# Reading the interface between a minibinder and RAD59

RAD59 is a DNA repair protein, here from the yeast Kluyveromyces lactis. The site in question is a mostly helical surface with a loop at one edge, presenting a mix of aliphatic, aromatic and charged side chains to a 74-residue minibinder.

Target sequence: MSRYTDISYEGTSYTVNTGLDIKDFQIEEDWYNRPASEWSVKRIGQLQGKVEQYTYRIYHSNKYGKHNLARLIPGHVLISFANECFGYDGWSSEVEEITSLEHTENAASEDKRESHTVLAEARVKLVLKDDTYTFAGGFGKSTMPFKGEAFAKAKKEAITDALKNCLLGFEKVILDHEIKIKQNYYVDGVFKAEMSKIEGKTSIPRTVR

Starting binder: MSKERYEAFRKELIALFEEISRLMQENAGDGEKHVILMLRLYAEFRELAYKYGTPGENAEAFELFFMLIDEYLN

The two are predicted to dock like this:
Amino acid sequence: MSRYTDISYEGTSYTVNTGLDIKDFQIEEDWYNRPASEWSVKRIGQLQGKVEQYTYRIYHSNKYGKHNLARLIPGHVLISFANECFGYDGWSSEVEEITSLEHTENAASEDKRESHTVLAEARVKLVLKDDTYTFAGGFGKSTMPFKGEAFAKAKKEAITDALKNCLLGFEKVILDHEIKIKQNYYVDGVFKAEMSKIEGKTSIPRTVR
Amino acid sequence: MSKERYEAFRKELIALFEEISRLMQENAGDGEKHVILMLRLYAEFRELAYKYGTPGENAEAFELFFMLIDEYLN
């Protein structure tokens, strides 16, 4: 992602002017870019609580490494958590992009048949009913005797992985919003870069977020 | 985790729980704020576990974490 692309897009909000100065434009943008509602915050909290309890159980059974245990949660389990916390009608997802690469390895002997290995990458957007959303990528890999099955399995795996990452990503969305509120980002979004130059005396440390 | 690293981890984790507990008390009755503080606790725990942990040692970290949840927050 280009640094210039991110900067220039944020600066294009000049048209919201009702005779106020540039800081007033940022106040209006804050209304349009509001973070998660209390509904979503509470339910994301419930989801993350279920995730933390489940990862504790995974750790005891697998003796896995020190982080990213949430990624070991089966997709159907995490989806079940989402349905419990948000309700079946409280969330939706859309596959925005999917790409794949294939490699065929020819049979080496009677005991080792031809195989097709597919690597897939998906990008998914997940939206809650209050329009809180997140994006995530995911990856899938499958090796099968039949090309179509290899593609189908790899793509399904990539989509499921991306969906899981969307669900696990809401914690960061909420915590990043808290930092922005404390820094008055939503009021002074256009001037955030200038405020950073003045020294982040009013800004929250960026240690864990 | 070595005994020295575990004690350093434990000390920092207890300090985190004391800070989160203090903030929850200061914001009593604000359910949304309490949820946000829990999310912060989860995230900072994972950062501490990463800082101090090695493969195969995380069971002690999770056991301590959930024991402290029961002690400070339940």
């Amino acid at each position: 992602m280009s640094r210039y692309t991110d900067i220039s897009y944020e600066g294009t909000s000049y048209t919201v002017n009702t005779g106020l100065d540039i800081k007033d434009f940022q106040i209006e943008e804050d209304w349009y870019n509001r973070p998660a509602s209390e509904w979503s915050v509470k339910r994301i909290g419930q989801l993350q609580g279920k995730v933390e309890q489940y990862t504790y159980r995974i750790y005891h059974s697998n003796k896995y490494g020190k982080h990213n245990l949430a990624r070991l949660i089966p997709g159907h389990v995490l989806i079940s958590f989402a349905n419990e916390c948000f309700g079946y009608d409280g969330w939706s997802s859309e596959v925005e992009e999917i790409t794949s690469l294939e490699h065929t390895e020819n049979a080496a002997s009677e005991d080792k048949r031809e195989s097709h290995t597919v690597l897939a990458e998906a990008r998914v957007k997940l939206v809650l009913k209050d329009d809180t959303y997140t994006f995530a990528g995911g990856f899938g890999k499958s090796t099968m005797p039949f090309k179509g099955e290899a593609f189908a399995k790899a793509k399904k795996e990539a989509i499921t992985d991306a969906l899981k990452n969307c669900l696990l990503g809401f914690e960061k969305v909420i915590l990043d919003h808290e930092i922005k509120i404390k820094q008055n980002y939503y009021v002074d979004g256009v001037f955030k870069a200038e405020m950073s130059k003045i020294e982040g005396k009013t800004s929250i440390p960026r240690t864990v977020r | 985790m070595s005994k020295e690293r575990y004690e350093a981890f434990r000390k920092e984790l207890i300090a985190l729980f004391e800070e989160i507990s203090r903030l929850m008390q200061e914001n009593a009755g604000d359910g949304e704020k309490h949820v946000i503080l829990m999310l912060r606790l989860y995230a900072e725990f994972r950062e501490l576990a990463y800082k101090y942990g090695t493969p195969g040692e995380n069971a002690e970290a999770f056991e301590l974490f959930f024991m402290l949840i029961d002690e400070y927050l339940n």

All structures and binding outcomes here are computed predictions, not measurements.

In the starting model, the binder's second helix lays Val35, Ile36, Leu39 and Tyr42 along the target, while its Arg46 pairs with target Glu52 and Glu171. On the binder's third helix, Ala59, Phe62 and Phe66 gather around target Tyr56 and Tyr59. Each mutant adds one edit to the current lead, the best design so far, beginning with this one.

## The third helix and the target's aromatic patch

If Asn58Met is the only difference from the starting design, does binding remain the same? No, it is predicted to increase. Binder Asn58 only grazes target Tyr59 and the loop from Gly65 to His67. Methionine settles against Tyr59, and binder Pro55 gains contact with target Gly65, although binder Ala59 loses its packing and backbone hydrogen bond with Tyr59. A flexible, nonpolar side chain plausibly suits the aromatic ring better than a short amide does. Met58 is carried forward.

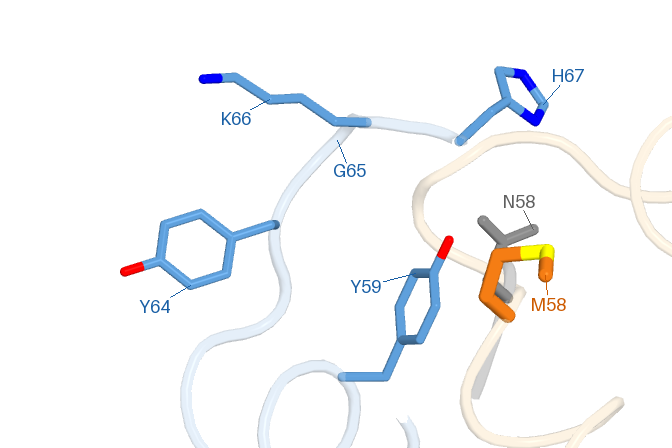
Asn58Met, with the old side chain in gray, the new one in orange, and target Tyr59 and Tyr64 through His67 in blue. Only one of the repeated predictions is pictured each time, with dashes for its possible hydrogen bonds; a bond that most other predictions lack is treated as absent in the text.

Does the Glu63Asp mutant bind less or more avidly than the current lead? More avidly, according to the prediction. Glu63, further along the binder's third helix, rests against target Tyr56 and His60, whereas aspartate hydrogen bonds to them. The charge is unchanged, so the likely benefit is geometric: a shorter side chain puts the carboxylate where these polar rings can use it. Binder Ala59 also regains contact with target Tyr59, and binder Tyr50 finds a hydrogen bond to the backbone of target Asn68. Asp63 joins Met58 in the current lead.

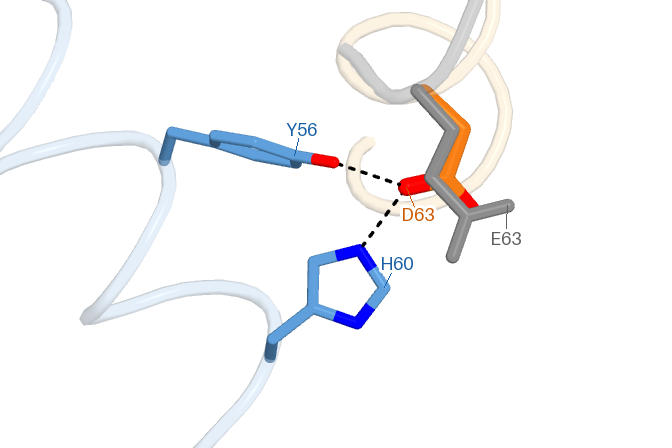
Glu63Asp beside target Tyr56 and His60.

## Along the second helix

In which direction does Ala43His push binding? Downward, in the model. Binder Ala43 sits just within reach of target Glu171 and Leu175. Histidine presses on Leu175 and extends to target Met1 and Ser2, hydrogen bonding to the Met1 backbone. Meanwhile binder Leu39 loses target Leu175, and binder Phe66 loses target Glu52. The larger ring may be buying new contacts at the cost of established packing, and Ala43 stays.

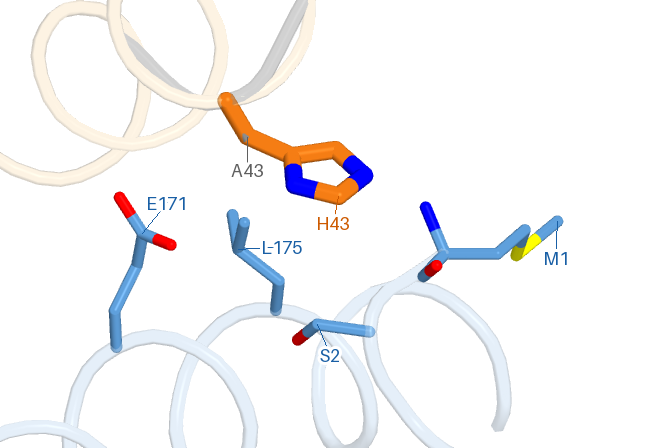
Ala43His with target Met1, Ser2, Glu171 and Leu175.

Compared with the current lead, does Tyr50Ala improve binding? No, predicted binding is about on a par. Binder Tyr50 lies against target His67 and Asn68 and hydrogen bonds to the latter's backbone, while alanine merely brushes His67. Removing a whole ring with so little effect suggests that these contacts contribute little overall. The current lead keeps its tyrosine.

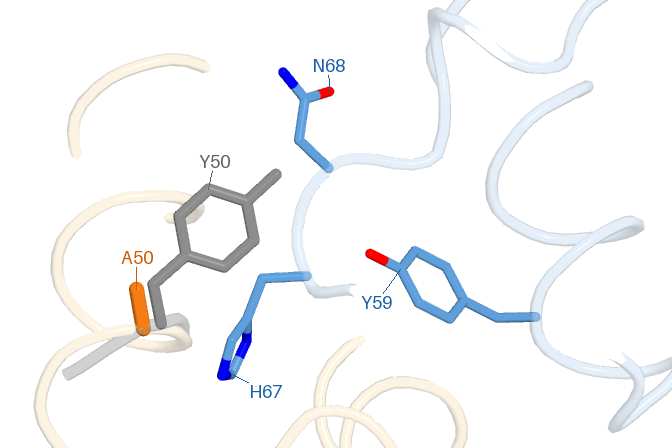
Tyr50Ala near target Tyr59, His67 and Asn68.

With Arg46Lys as the only change, does binding hold steady? No, it is expected to decrease. Like arginine, lysine at binder position 46 forms salt bridges with target Glu52 and Glu171, so the local contacts do not explain the difference. Arginine's broad guanidinium group may span the carboxylates better than lysine's amine. Elsewhere, the binder gains contacts with the target's C-terminal tail and loses some around its loop. Arg46 is retained.

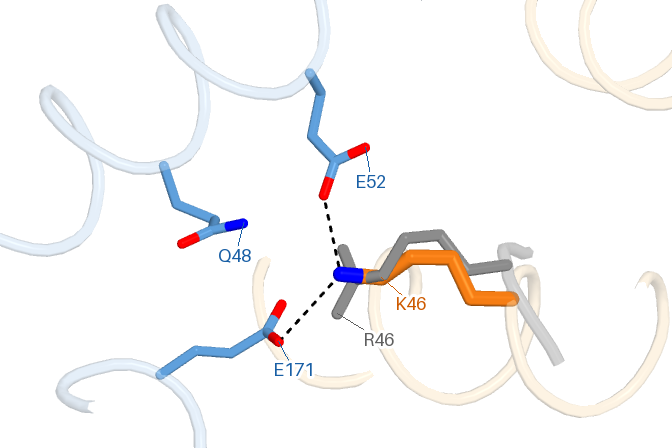
Arg46Lys with target Gln48, Glu52 and Glu171.

Is the Tyr42Ser mutant a weaker or stronger binder than the current lead? Weaker, by the computed comparison. The ring of binder Tyr42 covers target Gln48, Gly49 and Glu52, where the glycine's lack of a side chain leaves room on the helix surface. Serine trades that coverage for a hydrogen bond to Glu52, and binder Leu39 loses touch with target Glu171 and Leu175. The polar contact apparently cannot repay the lost packing.

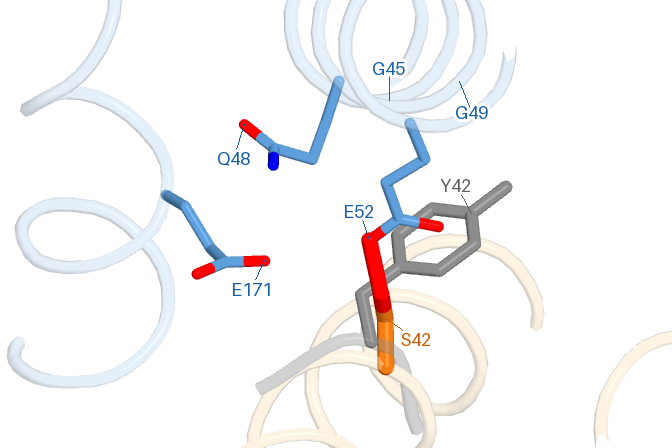
Tyr42Ser with target Gly45, Gln48, Gly49, Glu52 and Glu171.

## Beside the target's loop

Which way does Pro55Ser move binding? The prediction moves it down. Pro55, early in the binder's third helix, nestles against target Gly65, Lys66 and His67. Serine keeps Gly65 and Lys66 but lets go of His67, and binder Ala59 comes away from target Tyr59 and His60. A small polar residue may offer too little surface to seat this end of the helix. Proline remains.

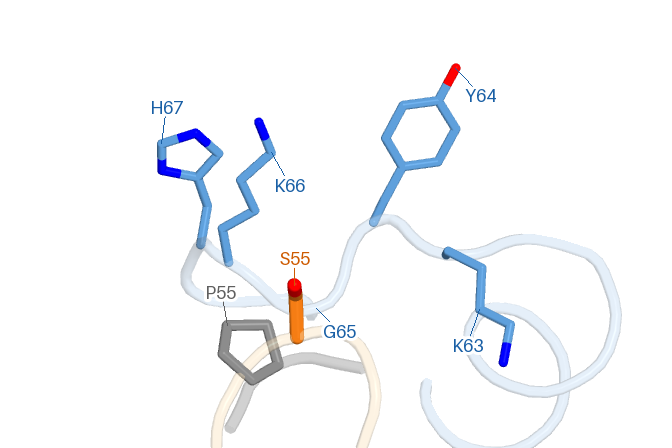
Pro55Ser alongside target Lys63 through His67.

## The middle of the second helix

Does Tyr42Asn bind better than the current lead? No, modelled binding declines. Asparagine at binder position 42 still touches target Glu52, but gives up the tyrosine's contacts with Gln48 and Gly49. Taken with the serine mutant, this suggests that the position needs broad coverage of the target helix, which a small polar side chain cannot supply.

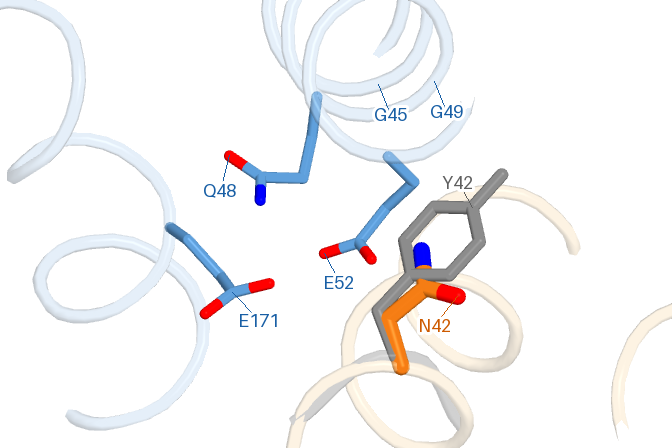
Tyr42Asn with target Gly45, Gln48, Gly49, Glu52 and Glu171.

Would Leu39Ile alone leave binding unchanged? No, it is predicted to fall. Binder Leu39 fits among target Gln48, Glu171, Ile174 and Leu175. Isoleucine keeps most of these partners but exchanges Gln48 for Gly45, and binder Phe66 loses target Glu52. The side chains are equal in size and similarly greasy, so shape is the probable cause: isoleucine branches closer to the backbone and fills the space differently. Leu39 stays.

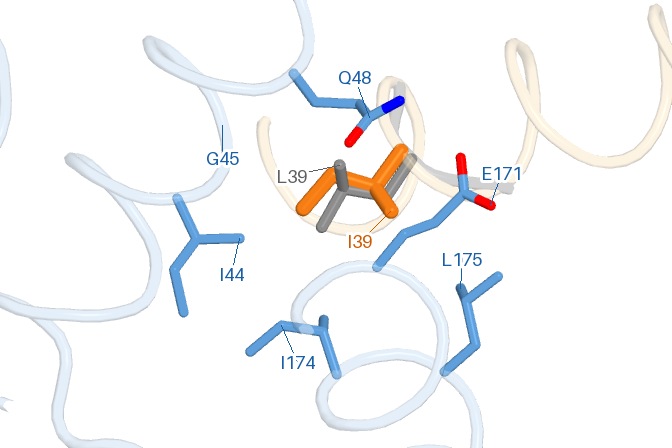
Leu39Ile among target Ile44, Gly45, Gln48, Glu171, Ile174 and Leu175.

## The third helix, between aromatic patch and loop

Does the Ala59Asp mutant hold the target less or more tightly than the current lead? Far less tightly, the model predicts. Binder Ala59 tucks its methyl group against target Tyr59 and His60. Aspartate leaves them for a salt bridge with target Lys66, and the whole binder shifts. Even its second helix is affected, with Val35 losing target Lys42 and Tyr42 losing target Gly49. A carboxylate is costly to bury, which may be why the original arrangement gives way.

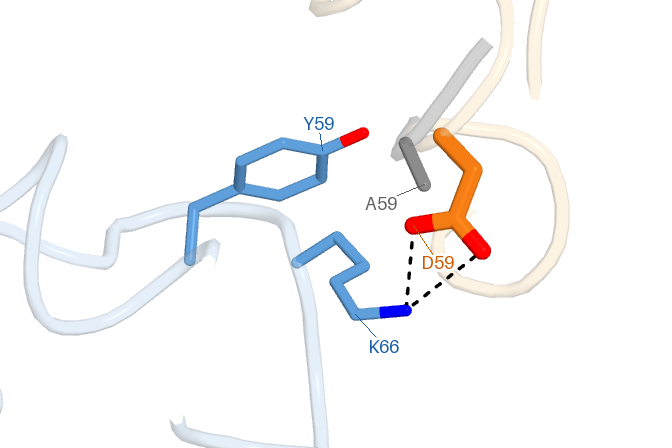
Ala59Asp with target Tyr59 and Lys66, the old binder superimposed on the new pose.

Where does Ala59Leu take binding? Downward, as computed. Leucine keeps target Tyr59 and His60 and also reaches Tyr56. However, binder Asp63 loses its hydrogen bond to His60, and binder Lys33 its salt bridge with target Glu178. Extra bulk seems to disturb the fit here even without a charge.

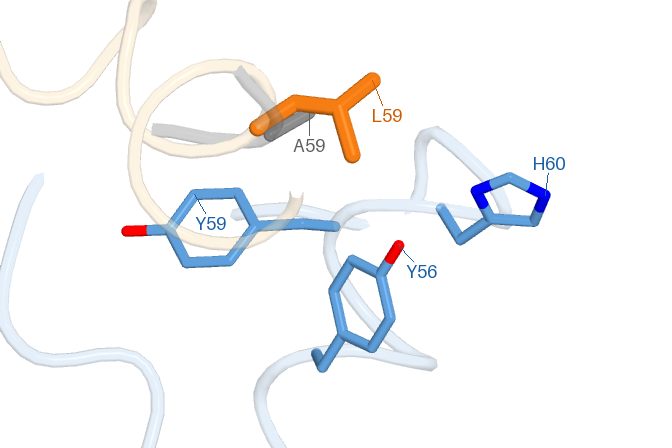
Ala59Leu against target Tyr56, Tyr59 and His60.

Does Ala59Gly improve on the current lead? No, expected binding is much the same. Glycine only skims target Tyr59, while the backbone of binder Gly56 gains a hydrogen bond to that of target Gly65, perhaps offsetting the lost packing. Smallness appears to be what position 59 chiefly needs, and alanine is kept.

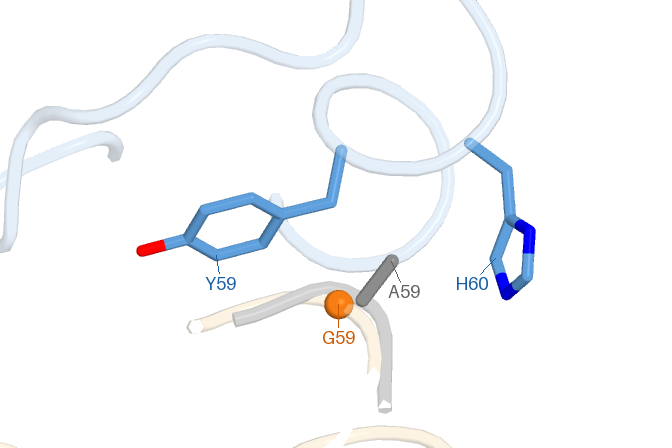
Ala59Gly beside target Tyr59 and His60.

If Phe62Tyr is the sole difference from the current lead, does binding stay level? No, it is predicted to rise. Binder Phe62 lies against target Thr55, Tyr56 and Tyr59. Tyrosine preserves that packing and adds a hydrogen bond to target Glu52, which also pairs with binder Arg46. The added hydroxyl probably accounts for the gain, which comes even as binder Tyr50 and Pro55 lose contacts around the target's loop. Tyr62 is carried forward.

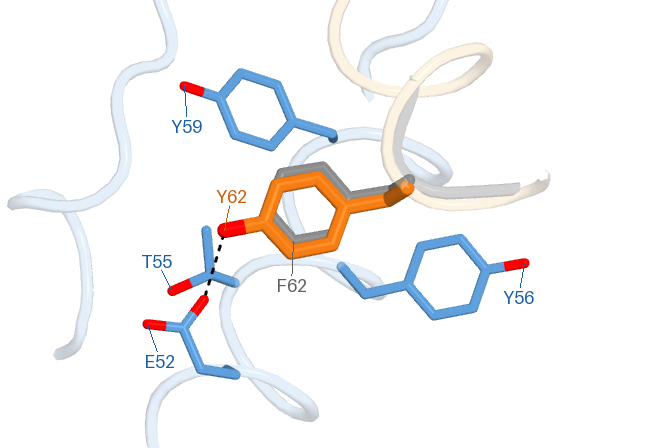
Phe62Tyr with target Glu52, Thr55, Tyr56 and Tyr59.

Does the Pro55Trp mutant bind less or more avidly than the current lead? About equally, in the prediction. Binder Pro55 now makes only glancing contact with target Tyr59 and Lys66. Tryptophan leans on target Lys66 and Asn68, but elsewhere binder Arg40 comes close to the likewise positive target Lys182. These effects may cancel, and the edit is not adopted.

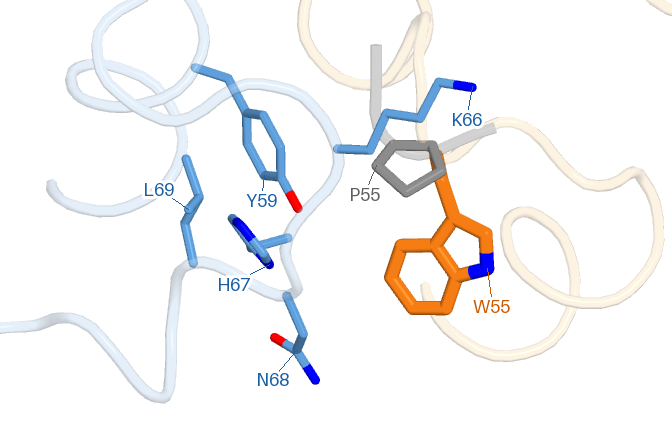
Pro55Trp with target Tyr59 and Lys66 through Leu69.

## The whole interface

The best design overall is Asn58Met/Phe62Tyr/Glu63Asp. Its predicted binding is far better than that of the start, and its interface is modelled with confidence.

Final binder: MSKERYEAFRKELIALFEEISRLMQENAGDGEKHVILMLRLYAEFRELAYKYGTPGEMAEAYDLFFMLIDEYLN

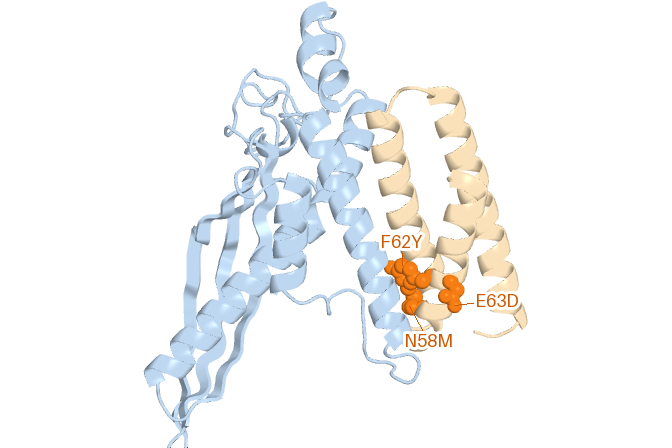
The final complex, with the target in pale blue, the binder in pale orange and the side chains that differ from the start as orange spheres.

On the binder's second helix, the predictions favor leucine at 39 against target Gln48, Ile174 and Leu175, a broad ring at 42 over target Gly49, and arginine at 46 between target Glu52 and Glu171. On the third helix, they favor methionine at 58 against target Tyr59, tyrosine at 62 to combine packing with a hydrogen bond to target Glu52, and a short carboxylate at 63 for target Tyr56 and His60.

Binder positions 43 and 59 fare best when small. Near the target's loop there is more latitude, with alanine tolerated at binder position 50 and tryptophan at 55, though serine at 55 is disfavored. The predictions also argue against small polar residues at 42, the seemingly conservative isoleucine at 39 and lysine at 46, and above all aspartate at 59.